# Designing a minibinder against an intein splicing domain protein

Our target is an actinomycete protein containing an intein C-terminal splicing domain. The site combines helical patches, some short stretches of strand and the loops nearby, offering a mixture of charged, polar and hydrophobic side chains.

The target sequence: MTVDAVHTYYVLAGDTPILVHNCGVAPNVTESGLDHSFDRHAQQWFGGQPTRAANMAEWRSIIERAAGSSKVIPWSSGSAKTWAYVSRIDGKWFVAQFDRATGDLVTAFVPNNGQISAMLRLMGQ

The starting binder, 87 residues long: SEVREILSDMRRVAAVAEAEGLRNGAAYVRDLVRGYLEDVDNPRFDFEDFADNTIGFLEEVVTPEVKKNPEFRRLLRRIKRKIKRLQ

Predicted structure:
């Protein structure tokens, strides 16, 4: 497991977001995370009935871009504690979630209007 | 629907949080409620995602003081029971 860079992201002090710098676990785009997120959420991005043959390469590329370029916030999913990497890609919001302990991709999705509003608020916006 | 009932309970959670002085937490919850209300009639509504985000999110954005509040605990138990019925 590689800690490659000082990383800025938001944490909650109470319910108040604060921006911190630390050496975090690097995001790791695992095959199982890609498969899970594609099955659940690729239709949100591509529309219609996306297929692995036609769409997985782009799905992976979008997630990899989000892992490298987005604003980062805490966003738990069920029992999984994650960092959510929030990006604007091709005029749409996109979120990739990575496990805080392992860095493994948990899921990725297109947030609904309320989700993105809450995420922006967590970033002071 | 059961989703709409859960969202109504979450709005009450936001009111409890606000009464405890947790204005940001209340706002986060209200944002989430609005988004799911807009999406609830979508034929592709992801019930498992809704269930997962509801519990995890509520616990992430509130403080120990709110978590100890009897009305919050009552509402959270009610939300969890209703979510279990969805699954």
């Amino acid at each position: 497991m590689t800690v490659d860079a000082v990383h800025t992201y938001y944490v909650l002090a109470g319910d108040t977001p604060i921006l911190v710098h630390n050496c975090g676990v690097a995001p790791n785009v695992t095959e199982s995370g890609l498969d899970h997120s594609f099955d659940r959420h690729a239709q949100q991005w591509f529309g219609g009935q996306p297929t692995r043959a036609a769409n997985m390469a782009e799905w992976r590329s979008i997630i990899e871009r989000a892992a490298g370029s987005s604003k980062v916030i805490p966003w738990s999913s069920g029992s999984a504690k994650t960092w959510a990497y929030v990006s604007r890609i091709d005029g749409k919001w996109f979120v990739a979630q990575f496990d805080r302990a392992t860095g493994d991709l948990v899921t990725a999705f297109v947030p609904n209007n309320g989700q993105i509003s809450a995420m922006l608020r967590l970033m002071g916006q | 629907s059961e989703v709409r009932e859960i969202l109504s309970d979450m709005r009450r959670v936001a009111a409890v949080a606000e009464a405890e002085g947790l204005r940001n937490g209340a706002a986060y919850v209200r944002d989430l409620v609005r988004g799911y209300l807009e999406d609830v009639d979508n034929p592709r509504f992801d019930f498992e995602d809704f269930a997962d985000n509801t519990i995890g999110f509520l616990e992430e954005v509130v403080t120990p003081e709110v978590k100890k509040n009897p009305e919050f605990r009552r509402l959270l138990r009610r939300i969890k029971r209703k979510i279990k019925r969805l699954q």

All the structures and binding effects we discuss are computed predictions, not experimental measurements. Each variant is built on the best design so far, the current lead, and compared with it.

## 1. Asp46 to Leu

Let's talk about Asp46 to Leu, in a binder loop where the aspartate forms a salt bridge with the target's Arg40. The swap is predicted to help binding greatly, and this variant becomes the current lead.

Leucine rests against Arg40, which trades its salt bridge to binder Glu48 for one to binder Asp52. Binder Asp49 also settles against the target's His41. Thinning out this cluster of acids may let the remaining ones find better positions.

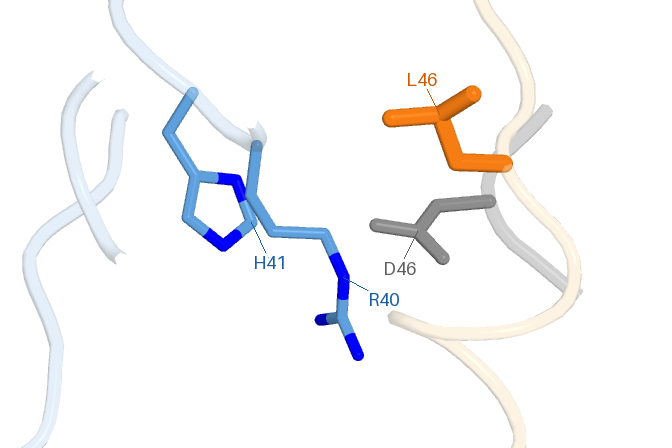
Asp46 to Leu near target Arg40 and His41, with the old side chain gray, the new one orange and target residues blue. Here and below, any dashes link polar atoms that lie close in one sampled model; only those that persist from model to model count as bonds in the text.

## 2. Ala27 to Gly, Asn53 to Glu and Glu60 to Phe

In the binder's second helix, Ala27 touches target Arg121. In its third, Asn53 hydrogen-bonds to target Trp75, while Glu60 touches target Pro74, hydrogen-bonds to Ser76 and pairs with Arg100. Relative to the current lead, predicted binding improves, and all three swaps are carried forward.

Gly27 only grazes Arg121. Glu53 packs against and hydrogen-bonds to target Trp75 and Gln115, and Phe60 lies on target Leu12 and Pro74. Both the polar reach and the hydrophobic cover could help, but we cannot credit any one swap.

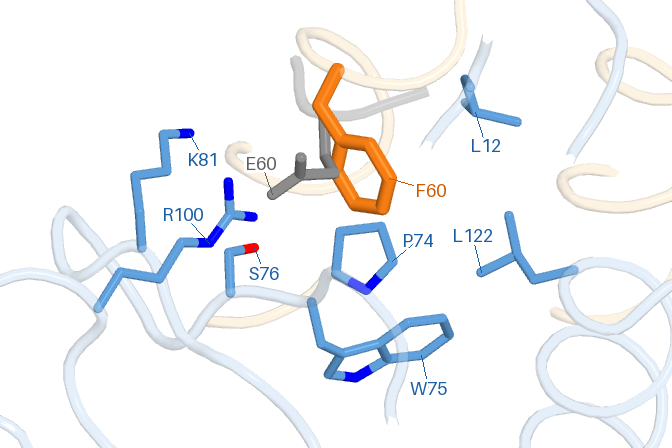
Glu60 to Phe, with target residues including Leu12, Pro74, Ser76 and Arg100.

## 3. Asn24 to Leu

Binder Asn24, early in the second helix, hydrogen-bonds to target Asp15 through its backbone and to that residue's backbone through its side chain. The leucine variant is predicted to lose a great deal of affinity.

Leucine keeps the backbone bond and packs against target Leu12, Asp15 and Pro17, but its side chain cannot hydrogen-bond. The added packing apparently cannot replace the amide's bond.

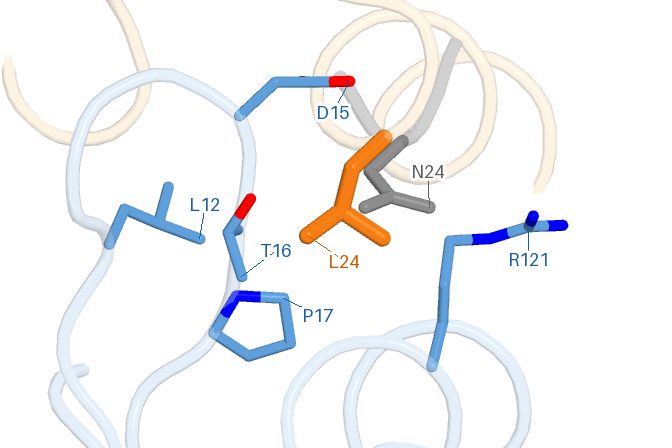
Asn24 to Leu beside target Leu12, Asp15 and Pro17.

## 4. Val61 to Gln

Val61, in the binder's third helix, just brushes target Leu12. Predicted affinity following the swap to glutamine turns out about the same, so we keep valine.

Glutamine hydrogen-bonds to the backbone of target Pro74 and touches Ser76, while binder Phe57 loses contact with target Trp75. The gains and losses may simply cancel.

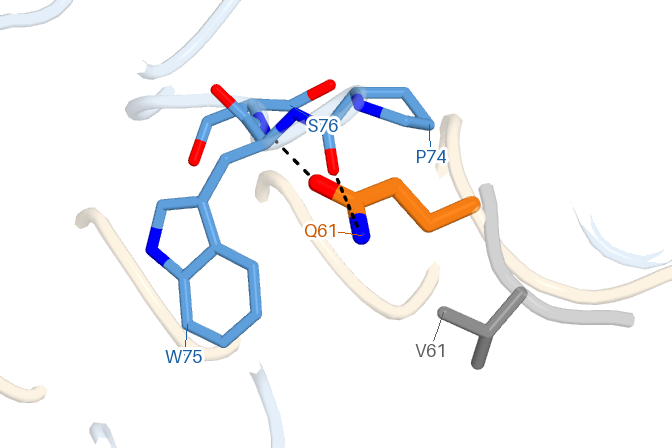
Val61 to Gln near target Pro74, Trp75 and Ser76, with the old binder laid onto the new pose.

## 5. Glu48 to Trp

Now take Glu48 to Trp, in the binder's third helix, where the glutamate has only a glancing contact with target Arg40. In the prediction, it hurts binding badly.

Tryptophan does pack against Arg40, but farther off, binder Asp31 and Glu38 lose hydrogen bonds to target Ala118 and Asn113. The bulky ring may shift the binder, or the lost charge may matter; the contacts leave the cause unclear.

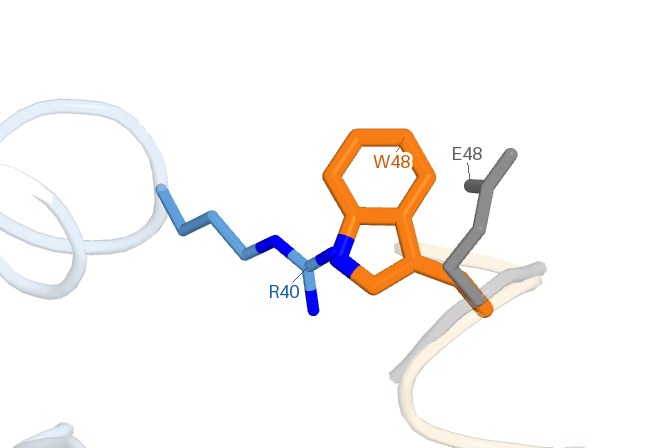
Glu48 to Trp beside target Arg40.

## 6. Leu46 to Gln, Asp49 to Pro and Glu53 to Gln

Binder Leu46 now only skims target Arg40. Binder Asp49 pairs with that arginine and hydrogen-bonds to target His41, and binder Glu53 engages target Trp75 and Gln115. With the three swaps together, predicted binding deteriorates sharply.

No reliable bound arrangement emerges. Proline could distort the third helix, and two negative charges disappear, but we cannot separate these effects.

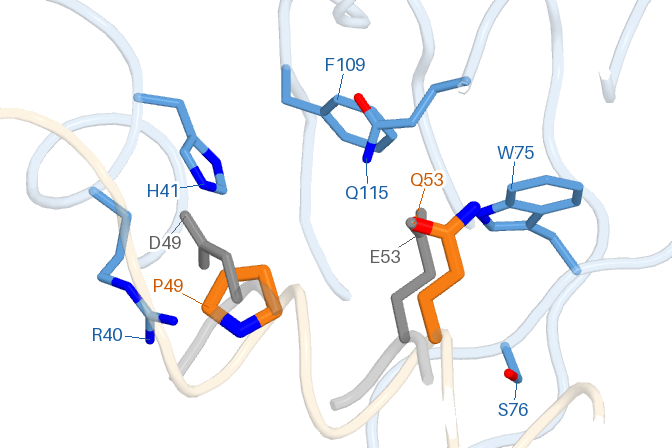
Glu53 to Gln and Asp49 to Pro, laid onto the earlier design's pose, near target Arg40, His41, Trp75 and Gln115.

## 7. Gly35 to Lys

Gly35, in the binder's second helix, lightly touches target Asn112 and Gly114. The lysine variant loses much of its predicted affinity.

The model cannot place this binder with confidence. Glycine probably allows a close approach here that a long, charged side chain obstructs.

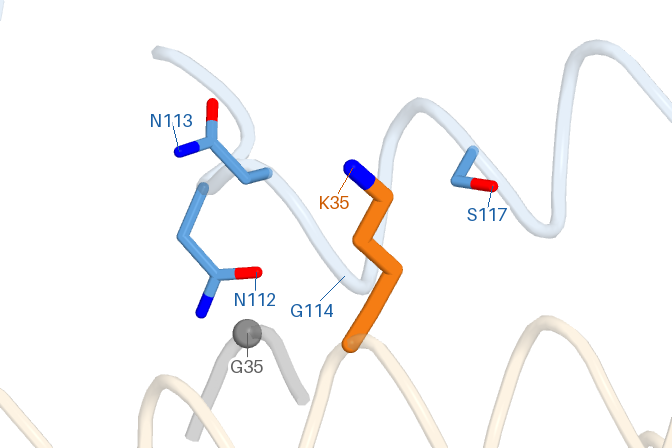
Gly35 to Lys near target Asn112, Asn113, Gly114 and Ser117.

## 8. Asp49 to Lys

This swap reverses the charge of binder Asp49, the partner of target Arg40 and His41. Modelled affinity turns out lower.

Lysine reaches instead to target Gln97, making a hydrogen bond, and to Phe109. These contacts seem a poor exchange for the salt bridge and the bond to His41, and a positive charge is an awkward neighbor for arginine.

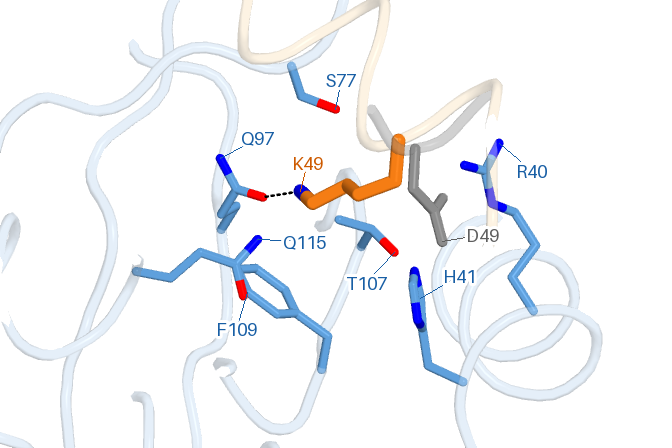
Asp49 to Lys, with target residues including Arg40, His41, Gln97 and Phe109.

## 9. Gly27 to Ser, Tyr28 to Asp and Arg44 to Glu

Let's look at three swaps together. Binder Gly27 grazes target Arg121, binder Tyr28 lies against target Arg121 and Leu122, and the binder's loop residue Arg44 touches target Gln43. The combination leaves predicted binding essentially unchanged, and none of it is kept.

Ser27 packs against Arg121, Asp28 forms a salt bridge with it and touches target Ala118, and Glu44 still meets Gln43. Meanwhile, binder Gly25 and Asp31 lose hydrogen bonds to the target. The tyrosine ring looks dispensable, although the swaps could be masking one another.

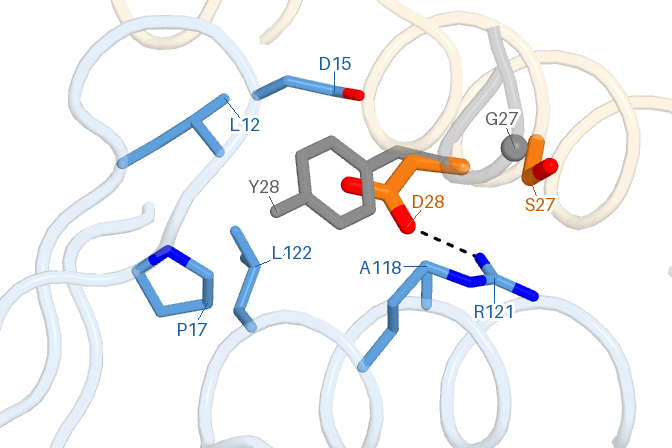
Tyr28 to Asp and Gly27 to Ser near target Ala118, Arg121 and Leu122.

## 10. Leu22 to Lys, Asn24 to Tyr and Asp31 to Thr

The binder's loop residue Leu22 touches target Asp15, to which binder Asn24 hydrogen-bonds. In the second helix, binder Asp31 pairs with target Arg121, packs against Ser117 and Ala118, and bonds to the latter's backbone. Against the current lead, computed binding deteriorates severely.

Lys22 finds no stable partner, and Tyr24 touches target Gly14 and Asp15 without hydrogen bonding. Thr31 keeps the packing but offers Arg121 a hydrogen bond in place of the salt bridge. Any of these could contribute.

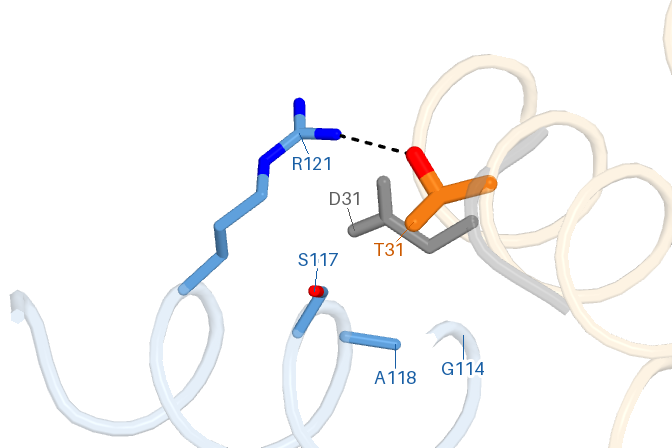
Asp31 to Thr beside target Ser117, Ala118 and Arg121.

## 11. Asn24 to Glu

Here we change only binder Asn24, with its hydrogen bonds to target Asp15. The glutamate variant suffers a large drop in predicted affinity.

Glutamate forms a salt bridge with target Arg121 and abandons Asp15. As with leucine, a new contact apparently fails to make up for the missing amide.

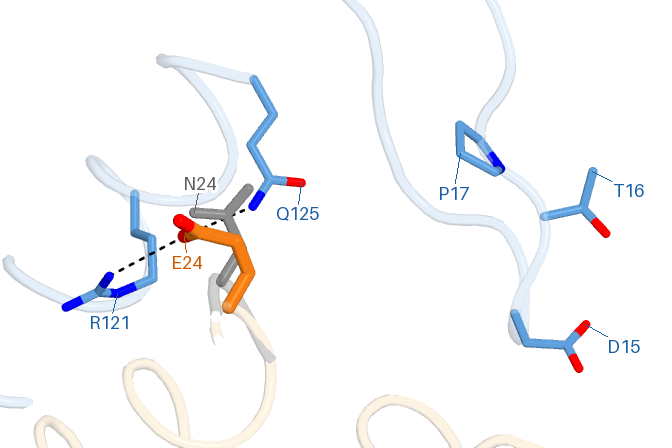
Asn24 to Glu near target Asp15 and Arg121.

## 12. Asp31 to Asn

Binder Asp31 sits against target Ser117 and Ala118 and forms a salt bridge with Arg121. Following the swap to asparagine, predicted affinity turns out far lower.

There is no trustworthy pose to inspect. Still, asparagine nearly matches aspartate in size and lacks its charge, which suggests that the salt bridge matters. The threonine variant lost it too.

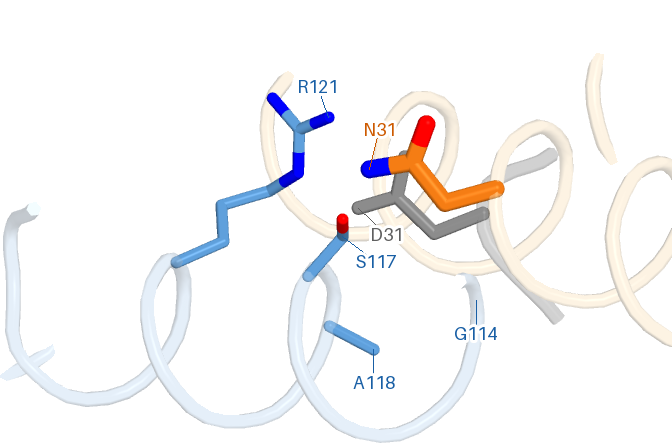
Asp31 to Asn, laid onto the earlier design's pose, near target Ser117, Ala118 and Arg121.

## 13. Asp49 to Glu

Let's talk about Asp49 to Glu, which adds one carbon to the binder's acid facing target Arg40 and His41. It is predicted to hurt binding.

The salt bridge and the packing survive, but the hydrogen bond to His41 goes, as it does with lysine. Charge alone seems insufficient: aspartate probably has the length to serve both partners.

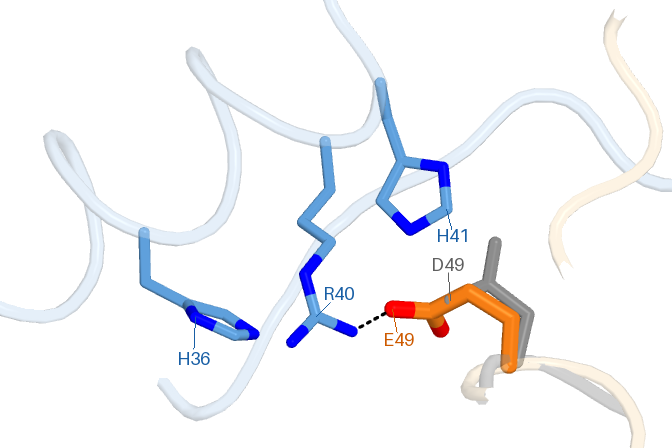
Asp49 to Glu beside target His36, Arg40 and His41.

## 14. Asn24 to Asp

This swap keeps the shape of binder Asn24 but replaces the amide that bonds to target Asp15's backbone with a carboxylate. Relative to the current lead, modelled binding deteriorates steeply.

The binder's placement becomes uncertain. Aspartate cannot donate that hydrogen bond, and it brings negative charge toward another acid. Every replacement we have seen here lacks asparagine's amide, the likeliest common cause.

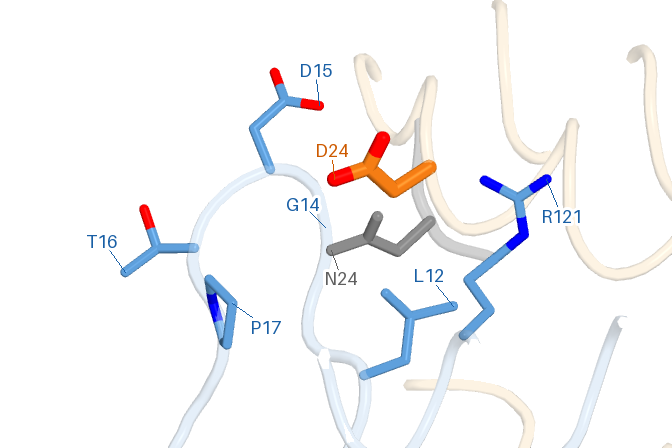
Asn24 to Asp, with target residues including Gly14, Asp15 and Thr16.

## 15. Tyr28 to Ile

Tyr28, in the binder's second helix, lies against target Arg121 and Leu122. The isoleucine variant gains predicted affinity and becomes the current lead.

Isoleucine keeps those contacts and adds target Ala118. Binder Phe60 now reaches Leu122, and binder Glu59 engages target Ser76 and Arg100. A compact hydrophobic side chain may fit this helix face better than the ring does.

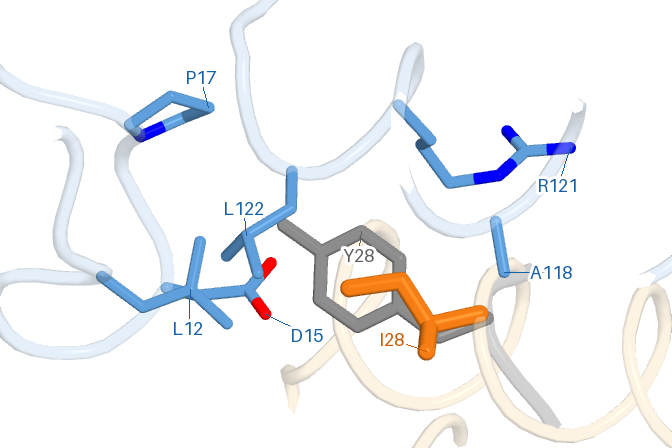
Tyr28 to Ile near target Ala118, Arg121 and Leu122.

## 16. Ile28 to Val

Binder Ile28 packs against target Ala118, Arg121 and Leu122. Predicted affinity following the swap to valine turns out about level, so isoleucine stays.

Valine keeps Arg121 and Leu122 but loses Ala118. Binder Glu59 releases its partners, while binder Gly56 gains a backbone hydrogen bond to target Ser76. Compact, branched shape therefore seems more important than the Ala118 contact itself.

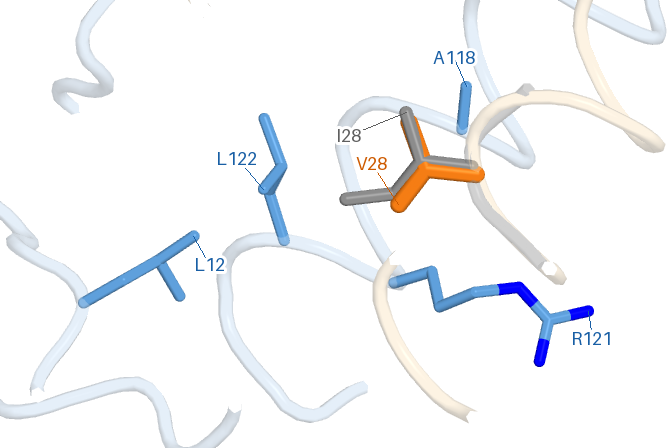
Ile28 to Val near target Leu12, Ala118, Arg121 and Leu122.

## What this target wants

The best design overall is variant 15, carrying Ala27 to Gly, Tyr28 to Ile, Asp46 to Leu, Asn53 to Glu and Glu60 to Phe. It has a confidently modelled interface and is predicted to bind far better than the start.

Its sequence: SEVREILSDMRRVAAVAEAEGLRNGAGIVRDLVRGYLEDVDNPRFLFEDFADETIGFLEFVVTPEVKKNPEFRRLLRRIKRKIKRLQ

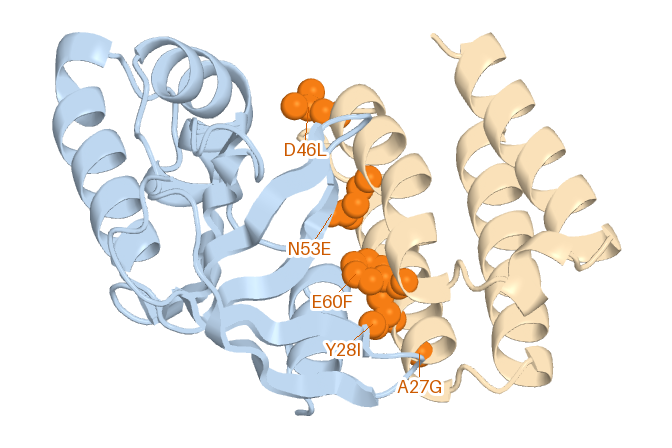
The final complex, with the target pale blue, the binder pale orange and side chains that differ from the start as orange spheres.

The predictions favor precisely matched polar side chains at three binder positions: asparagine at 24 for the backbone of target Asp15, aspartate at 31 for target Arg121, and aspartate at 49 for target Arg40 and His41. Even close chemical relatives fare worse at each.

Around these, they favor isoleucine or valine at binder position 28, against target Arg121 and Leu122, and leucine over aspartate at 46. Binder Glu53, facing target Trp75 and Gln115, and binder Phe60, covering target Leu12, Trp75 and Leu122, also belong to the favored interface, though their benefit is seen only jointly with Gly27.

They argue against lysine at the close approach of binder Gly35, tryptophan at 48 and positive charge at 49. Above all, they disfavor trading the polar bonds at 24, 31 and 49 for new contacts elsewhere.